The target was the cyanobacterial ribosome maturation factor RimP, possibly one domain of it.

Target sequence: MPHPLLPELEQLTQRVAGLQGFELCGIQLLTHMNPITLQVQIRHTSGSDVNLDDCAGFSGVLGEALEESQQLVEAYVLEISSPGIGEQLSCDRDFQTFRGFPVDVTHRDQGNVEHRLEGLLHERNTDSLQINIRGRIKSIPRDQVIEVRLTTPGQ

Starting nanobody, numbered sequentially along the chain: EVQLQESGGGLVQAGGSLRLSCAASGRTISTYYMGWFRQAPGKEREFVAEISRSGYTLYYADSVKGRFTISRDNAKNTVYLQMNSLKPEDTAVYYCAAARSLTAEPLYWGQGTQVTVSS

This is the structural model for those sequences.
Amino acid sequence: MPHPLLPELEQLTQRVAGLQGFELCGIQLLTHMNPITLQVQIRHTSGSDVNLDDCAGFSGVLGEALEESQQLVEAYVLEISSPGIGEQLSCDRDFQTFRGFPVDVTHRDQGNVEHRLEGLLHERNTDSLQINIRGRIKSIPRDQVIEVRLTTPGQ
Amino acid sequence: EVQLQESGGGLVQAGGSLRLSCAASGRTISTYYMGWFRQAPGKEREFVAEISRSGYTLYYADSVKGRFTISRDNAKNTVYLQMNSLKPEDTAVYYCAAARSLTAEPLYWGQGTQVTVSS
């Protein structure tokens, strides 16, 4: 169930992201963490790569806005990331959240040789991982997938 | 001006814990973002953790999330770093720093305290 504060946090975060030239890709409030953790994922509205400086800069601006709004009145961790900065996808929710994002897939062929490919995440279902490569869907059996990481677009 | 003095470093086995303290003098730290940075031999200084002026907003490097906890006590003019589940790669000189904001270059640095994690 979504936390009751999440709609207000999302609205504020979306406004701040827009003013800073970013698009809000995801926001999660992890109440099982101590302290609780607000995770935010961003990307450039232009489509250019988001680097660590961008994430740090956005963290500062959003952190100030959150404190001024007083929507969170207890200690919390603020984590800003970009889908394209090396994040490994593991659970089914990750593959739903990051549909359409650039990914780097490491997988093993029938000869047990590792390969890497890049494309846009289309879907992961029970049987396969599907990657869009320049408009064509490539399907990789799920048991052959070693690792899926979010990446920055080539250019 | 603010003078920062770290303490609490030392030698600890992997998996162990240490608590670093950063005592400030000269001016209250209540108006500053306070942070911890570290520098391993032959590497550039890197961000570890930072805490906002109020103490409500906390920031961590990915490498320490879930293991380290930053806190502050403005009444004691002190900042802490609780380090749990320590790994050999945490070995470094740890510095306390004060800055105007998260992204501003720190205005004041401590002298550093050595943390060594052995396997």
């Amino acid at each position: 169930m979504p936390h009751p504060l999440l709609p207000e946090l999302e609205q504020l975060t979306q406004r701040v992201a827009g003013l800073q030239g970013f698009e809000l890709c995801g926001i999660q409030l992890l109440t099982h963490m101590n302290p609780i953790t607000l995770q935010v994922q961003i990307r450039h509205t232009s489509g250019s790569d988001v680097n660590l400086d961008d994430c740090a800069g956005f963290s500062g601006v959003l952190g100030e806005a959150l404190e001024e709004s007083q929507q969170l009145v207890e200690a919390y961790v603020l984590e800003i990331s970009s889908p394209g900065i090396g994040e490994q996808l593991s659970c089914d929710r990750d593959f739903q959240t990051f549909r359409g994002f650039p990914v780097d897939v490491t997988h093993r062929d029938q000869g047990n040789v590792e390969h890497r490919l890049e494309g846009l995440l289309h879907e992961r279902n029970t049987d396969s991982l599907q990657i869009n490569i320049r408009g064509r869907i490539k399907s990789i059996p799920r048991d052959q997938v070693i690792e899926v990481r979010l990446t920055t677009p080539g250019q | 001006e603010v003078q920062l003095q770290e303490s609490g470093g030392g030698l600890v086995q992997a998996g162990g814990s240490l608590r670093l303290s950063c005592a400030a003098s000269g001016r209250t730290i209540s108006t500053y973002y306070m942070g911890w940075f570290r520098q391993a031999p032959g590497k550039e200084r890197e961000f570890v953790a930072e805490i906002s002026r109020s103490g409500y907003t906390l920031y961590y490097a990915d490498s320490v999330k879930g293991r380290f906890t930053i806190s502050r006590d403005n009444a004691k003019n002190t900042v802490y770093l609780q380090m749990n589940s320590l790994k050999p790669e945490d070995t470094a000189v740890y510095y306390c720093a004060a800055a105007r904001s998260l992204t501003a270059e720190p205005l004041y640095w401590g002298q550093g305290t050595q943390v060594t994690v052995s396997s």

All structures and effects on binding come from computational prediction; none was measured.

The mutation Y59I replaced a CDR2 tyrosine that lay against target S59 and L78. The resulting complex was predicted to be tighter than with the starting design, and this variant became the reference. I59 touched only target S59, but binder Y56 gained a hydrogen bond to the target V73 backbone, and binder L102 traded target S59 for G63 and a backbone hydrogen bond to E64. Although binder T103 lost contact with target A56, the smaller side chain may have let the loops settle more favorably.

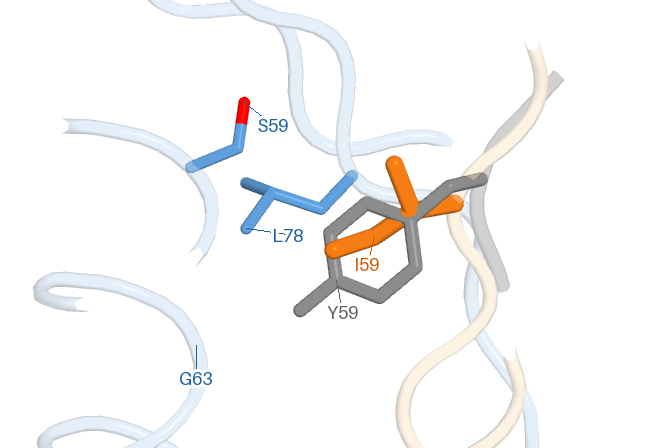
Y59I beside target S59, G63 and L78, with the old side chain gray, the new one orange and target residues blue. Dashes in these pictures mark polar contacts in a single prediction; the description keeps to bonds found in a majority of the models.

L102T altered a CDR3 leucine that rested on target G60, G63 and E64 and hydrogen-bonded to E64 through its backbone. The variant was predicted to bind worse and was dropped. It could not be placed reliably on the target. Glycines leave a helix surface exposed, and the short, polar threonine probably covered it poorly.

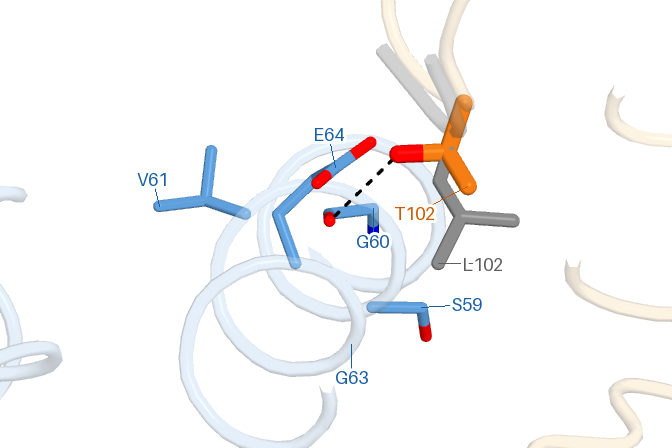
L102T with target S59, G60, V61, G63 and E64.

L58Q changed a CDR2 leucine that touched target P35, Y76 and V77 and paired, backbone to backbone, with Y76 and L78. With this mutation, binding was expected to weaken greatly. No dependable binding arrangement emerged, perhaps because a polar amide suited the nonpolar patch beside the target strand poorly.

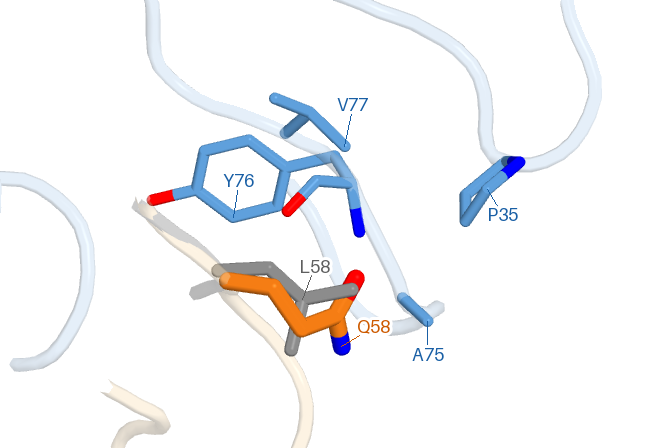
L58Q overlaid on the earlier pose, with target P35, A75, Y76 and V77.

L58D put aspartate in place of the same leucine, next to target P35 and V77. Taken alone, it was predicted to bind far less tightly than the reference. Its position on the target was uncertain; burying a carboxylate against these residues would presumably be costly.

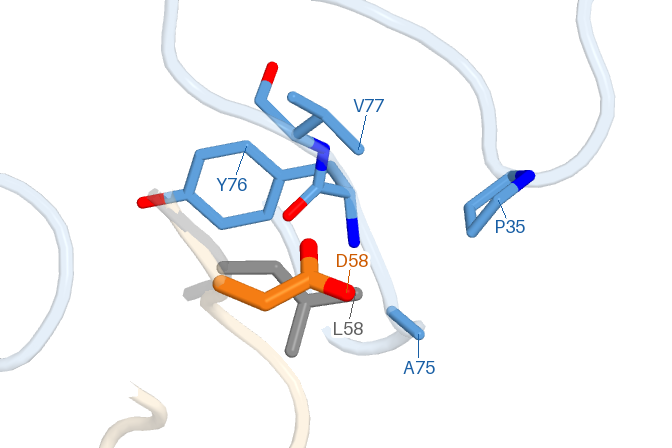
L58D overlaid on the earlier pose, with target P35, A75, Y76 and V77.

L102H exchanged the leucine over target G60, G63 and E64 for histidine. When it was introduced, the modelled complex was weaker. The prediction gave no trustworthy contacts, but a rigid, polar ring may have fitted the helix less well than an aliphatic chain.

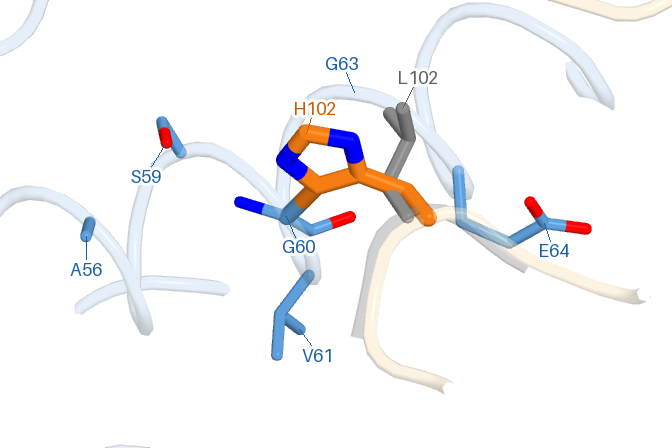
L102H with target A56, S59, G60, G63 and E64.

L102K substituted lysine for that leucine, which contacted the helix glycines and target E64. The complex bearing it was computed to be much looser than with the reference. No convincing placement was found. Any attraction to E64 apparently failed to offset bringing a charge onto the glycine surface.

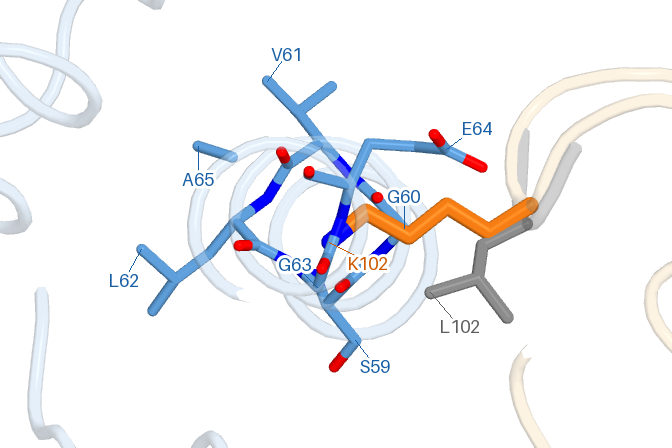
L102K overlaid on the earlier pose, with target S59, G60, G63 and E64.

L58V shortened the leucine lying against target P35, Y76 and V77. This variant was predicted to bind far worse and was set aside. Its binding geometry was unresolved. Since valine is also nonpolar, reach and shape probably mattered as well as hydrophobicity.

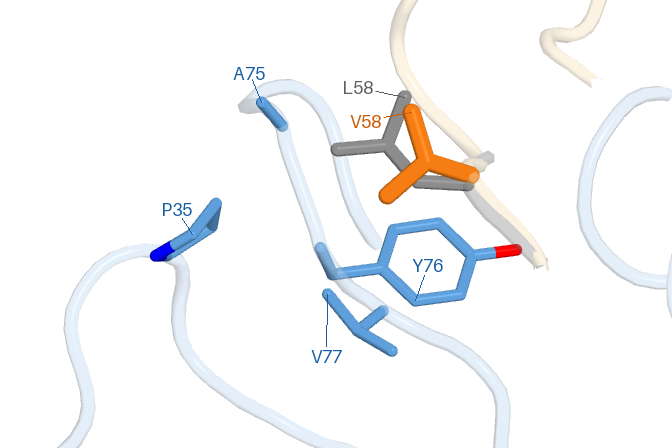
L58V overlaid on the earlier pose, with target P35, A75, Y76 and V77.

L102M placed methionine where leucine met target G60, G63 and E64. Binding was expected to remain about the same, and the reference was retained. M102 still covered both glycines but lost the E64 contacts, including the backbone hydrogen bond. Nonpolar coverage of the glycines therefore seemed to be the main requirement.

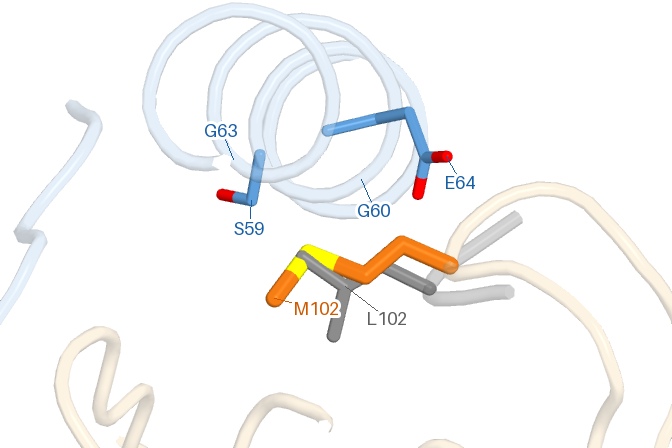
L102M with target S59, G60, G63 and E64.

L58R introduced arginine at the leucine that paired with the target strand and touched P35 and V77. On its own, it was predicted to bind much less tightly than the reference. The model could not position it with confidence, plausibly because a long, charged side chain was mismatched to this nonpolar site.

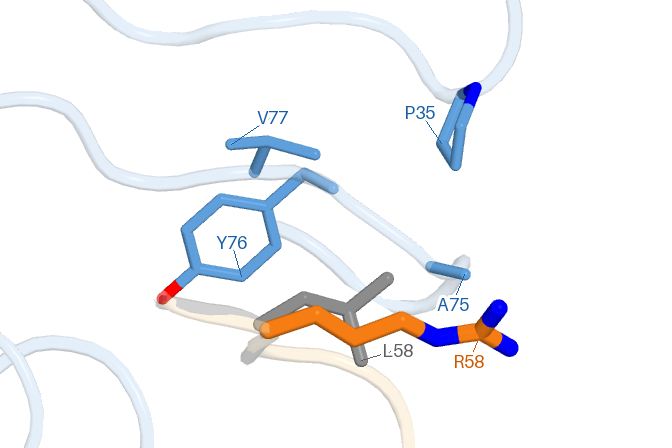
L58R overlaid on the earlier pose, with target P35, A75, Y76 and V77.

Y56R replaced a CDR2 tyrosine that contacted target V73, E74 and Y76, hydrogen-bonded to the V73 backbone and paired with the Y76 backbone. With it, the predicted complex was tighter, and the variant became the reference, carrying Y59I and Y56R. R56 kept the V73 contact and Y76 pairing, formed a salt bridge with target E67 and hydrogen-bonded to the backbone of L72 instead of V73. Charge complementarity with E67 probably outweighed the lost aromatic packing and a lost contact between binder T103 and target V61.

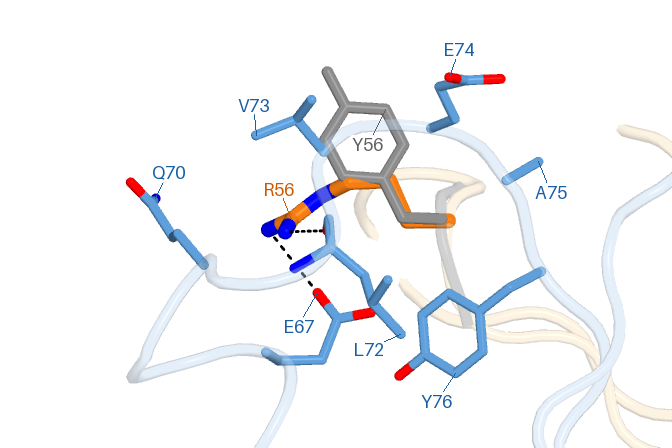
Y56R with target E67, L72, V73, E74 and Y76.

T103P changed a CDR3 threonine that hydrogen-bonded to the target A56 backbone and touched G60. The complex was predicted to be looser than with the reference. P103 touched only target V61. Proline cannot donate a hydrogen bond and restricts the backbone, either of which could explain the result.

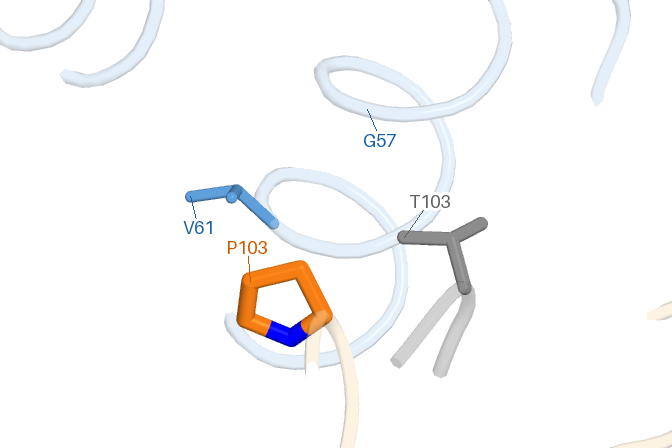
T103P with target G57 and V61, the earlier binder overlaid on the new pose.

S54T added a methyl group to a CDR2 serine that hydrogen-bonded to target E67. The variant showed essentially no predicted gain or loss and was not carried forward. T54 made the same bond, suggesting that the hydroxyl was what counted.

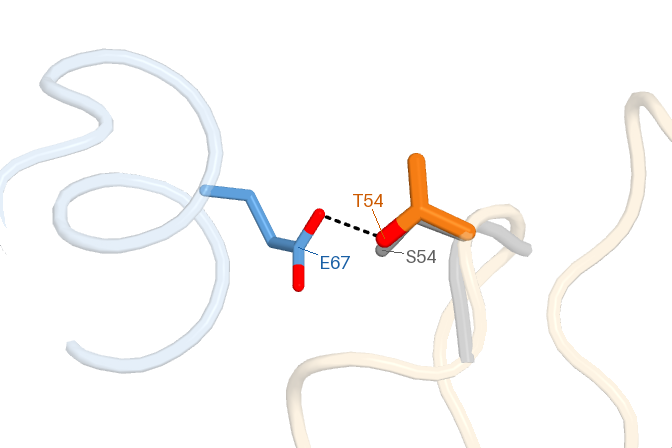
S54T with target E67.

T57M replaced a CDR2 threonine that hydrogen-bonded to target E67 through both backbone and side chain, bonded to Y76, and nestled against Y76 and L78. Binding was expected to weaken sharply. M57 touched target G63, Y76 and L78 but made none of those hydrogen bonds, and the added nonpolar contact apparently could not compensate.

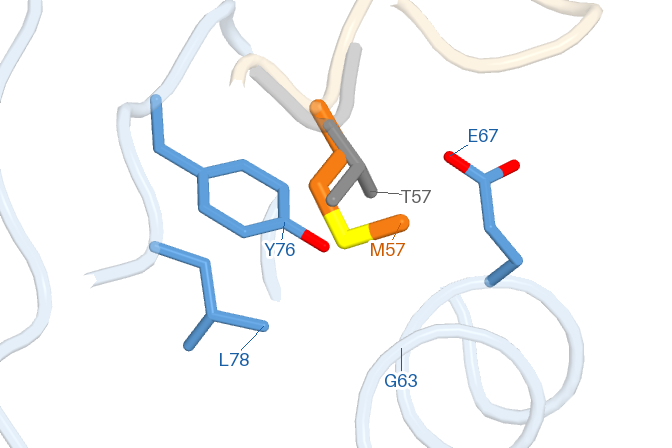
T57M with target G63, E67, Y76 and L78.

L58M exchanged the leucine that, in this reference, touched target Y76 and V77 and paired with the Y76 and L78 backbones. Taken alone, it was predicted to bind less tightly. M58 preserved those interactions and also reached target P35 and A75, so the contacts did not explain the decline. Its nonpolar character and reach may be why it fared better than the other replacements here.

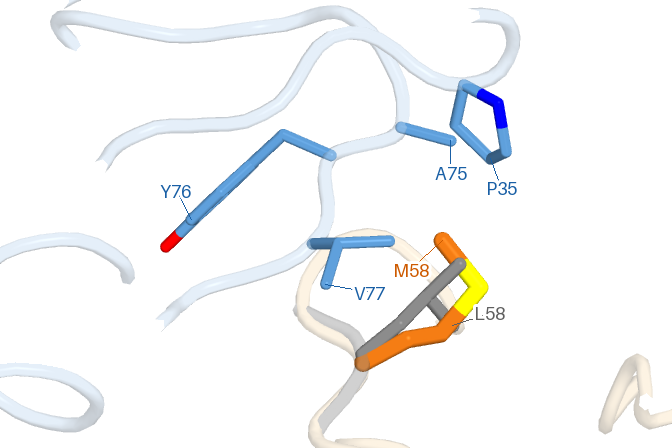
L58M with target P35, A75, Y76 and V77.

T57F put phenylalanine in place of the threonine bonded to target E67 and Y76. When it was introduced, the modelled complex was far weaker. No reliable structure of the pair was obtained. Like methionine, phenylalanine is bulkier and lacks a hydroxyl, so the site probably required a small hydrogen-bonding residue.

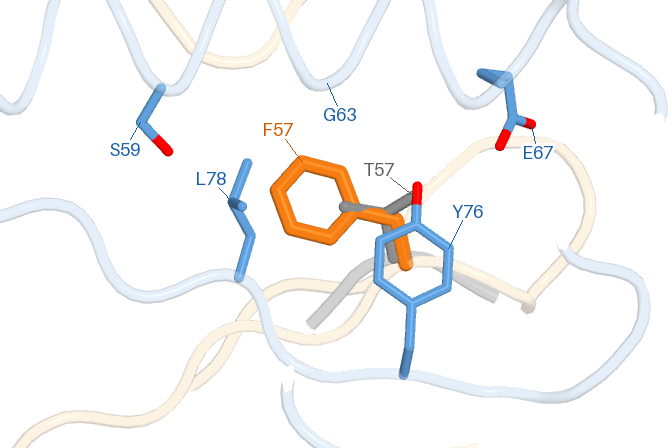
T57F with target S59, G63, E67, Y76 and L78.

Y33H altered a CDR1 tyrosine that leaned on target E64 and hydrogen-bonded to it. The complex bearing this mutation was predicted to be tighter, and it joined Y59I and Y56R in the reference. H33 kept the hydrogen bond without the packing, while binder L102 gained contact with E64. The smaller ring may have left room for the leucine while still satisfying the carboxylate.

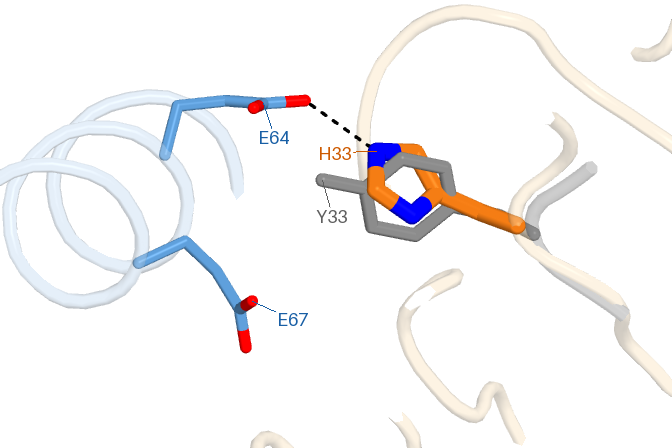
Y33H with target E64 and E67.

L102N substituted asparagine for the leucine that covered target G60, G63 and E64 and bonded to E64 through its backbone. The variant was predicted to bind far worse and was dropped. N102 retained everything but the G63 contact. Together with the tolerated methionine, this suggested that a sizeable nonpolar side chain mattered more than the backbone bond.

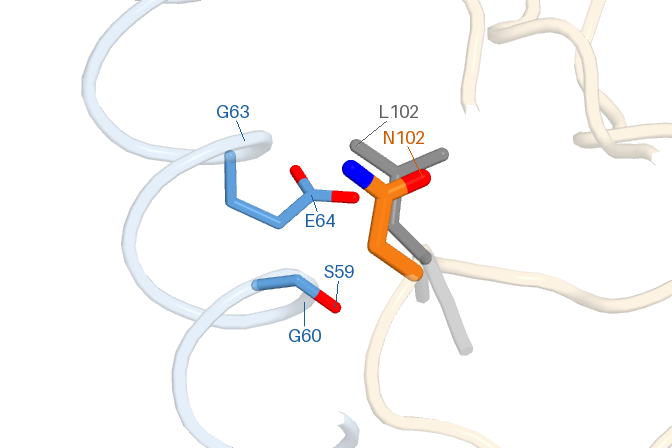
L102N with target S59, G60, G63 and E64.

S52V changed a CDR2 serine that touched and hydrogen-bonded to target E67. With it, binding was expected to weaken, and the reference stood. V52 touched E67 without bonding, and binder T57 also lost its hydrogen bonds to E67. A new backbone bond from binder S54 to E67 and contact between binder R56 and target Q70 apparently did not make up for the disrupted network.

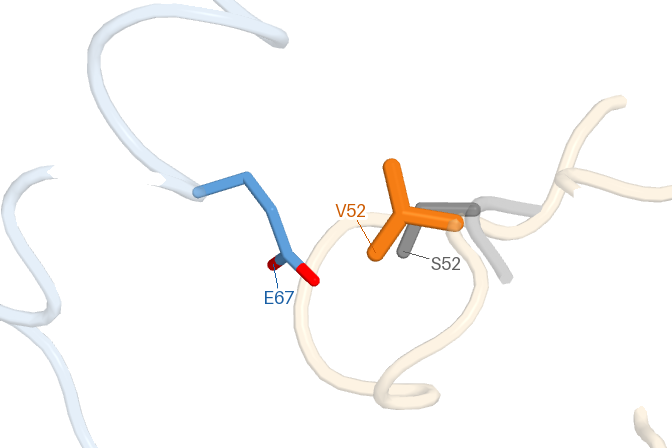
S52V with target E67.

The best design carried Y33H, Y56R and Y59I. It had a confidently modelled interface and was predicted to bind far better than the starting nanobody.

Final sequence: EVQLQESGGGLVQAGGSLRLSCAASGRTISTYHMGWFRQAPGKEREFVAEISRSGRTLIYADSVKGRFTISRDNAKNTVYLQMNSLKPEDTAVYYCAAARSLTAEPLYWGQGTQVTVSS

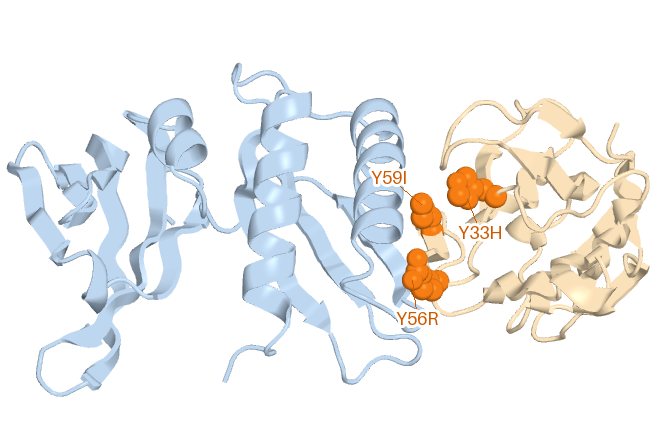
The final complex, with the target pale blue, the binder pale orange and side chains differing from the start as orange spheres.

The predictions favored a binder that paired CDR2 with the target strand at Y76 and L78 while engaging the adjacent helix. Binder position 58 preferred leucine against target P35, Y76 and V77; methionine was worse, and valine, polar and charged residues much worse. Target E67 was best surrounded by small hydroxyl residues (binder S52, serine or threonine at 54, and T57), with arginine at binder 56 supplying a salt bridge. The helix surface at target G60 and G63 called for leucine or methionine at binder 102, beside a threonine at 103 that bonded to the helix backbone.

Smaller residues were favored over tyrosine at binder 33, where histidine bonded to target E64, and at binder 59, where isoleucine seemed to help indirectly. Framework Y60 and K65 of the binder met target V77 and E79, respectively, but were not varied. The predictions argued against nonpolar replacements at binder 52 and 57, polar or charged residues at 58 and 102, and proline at 103.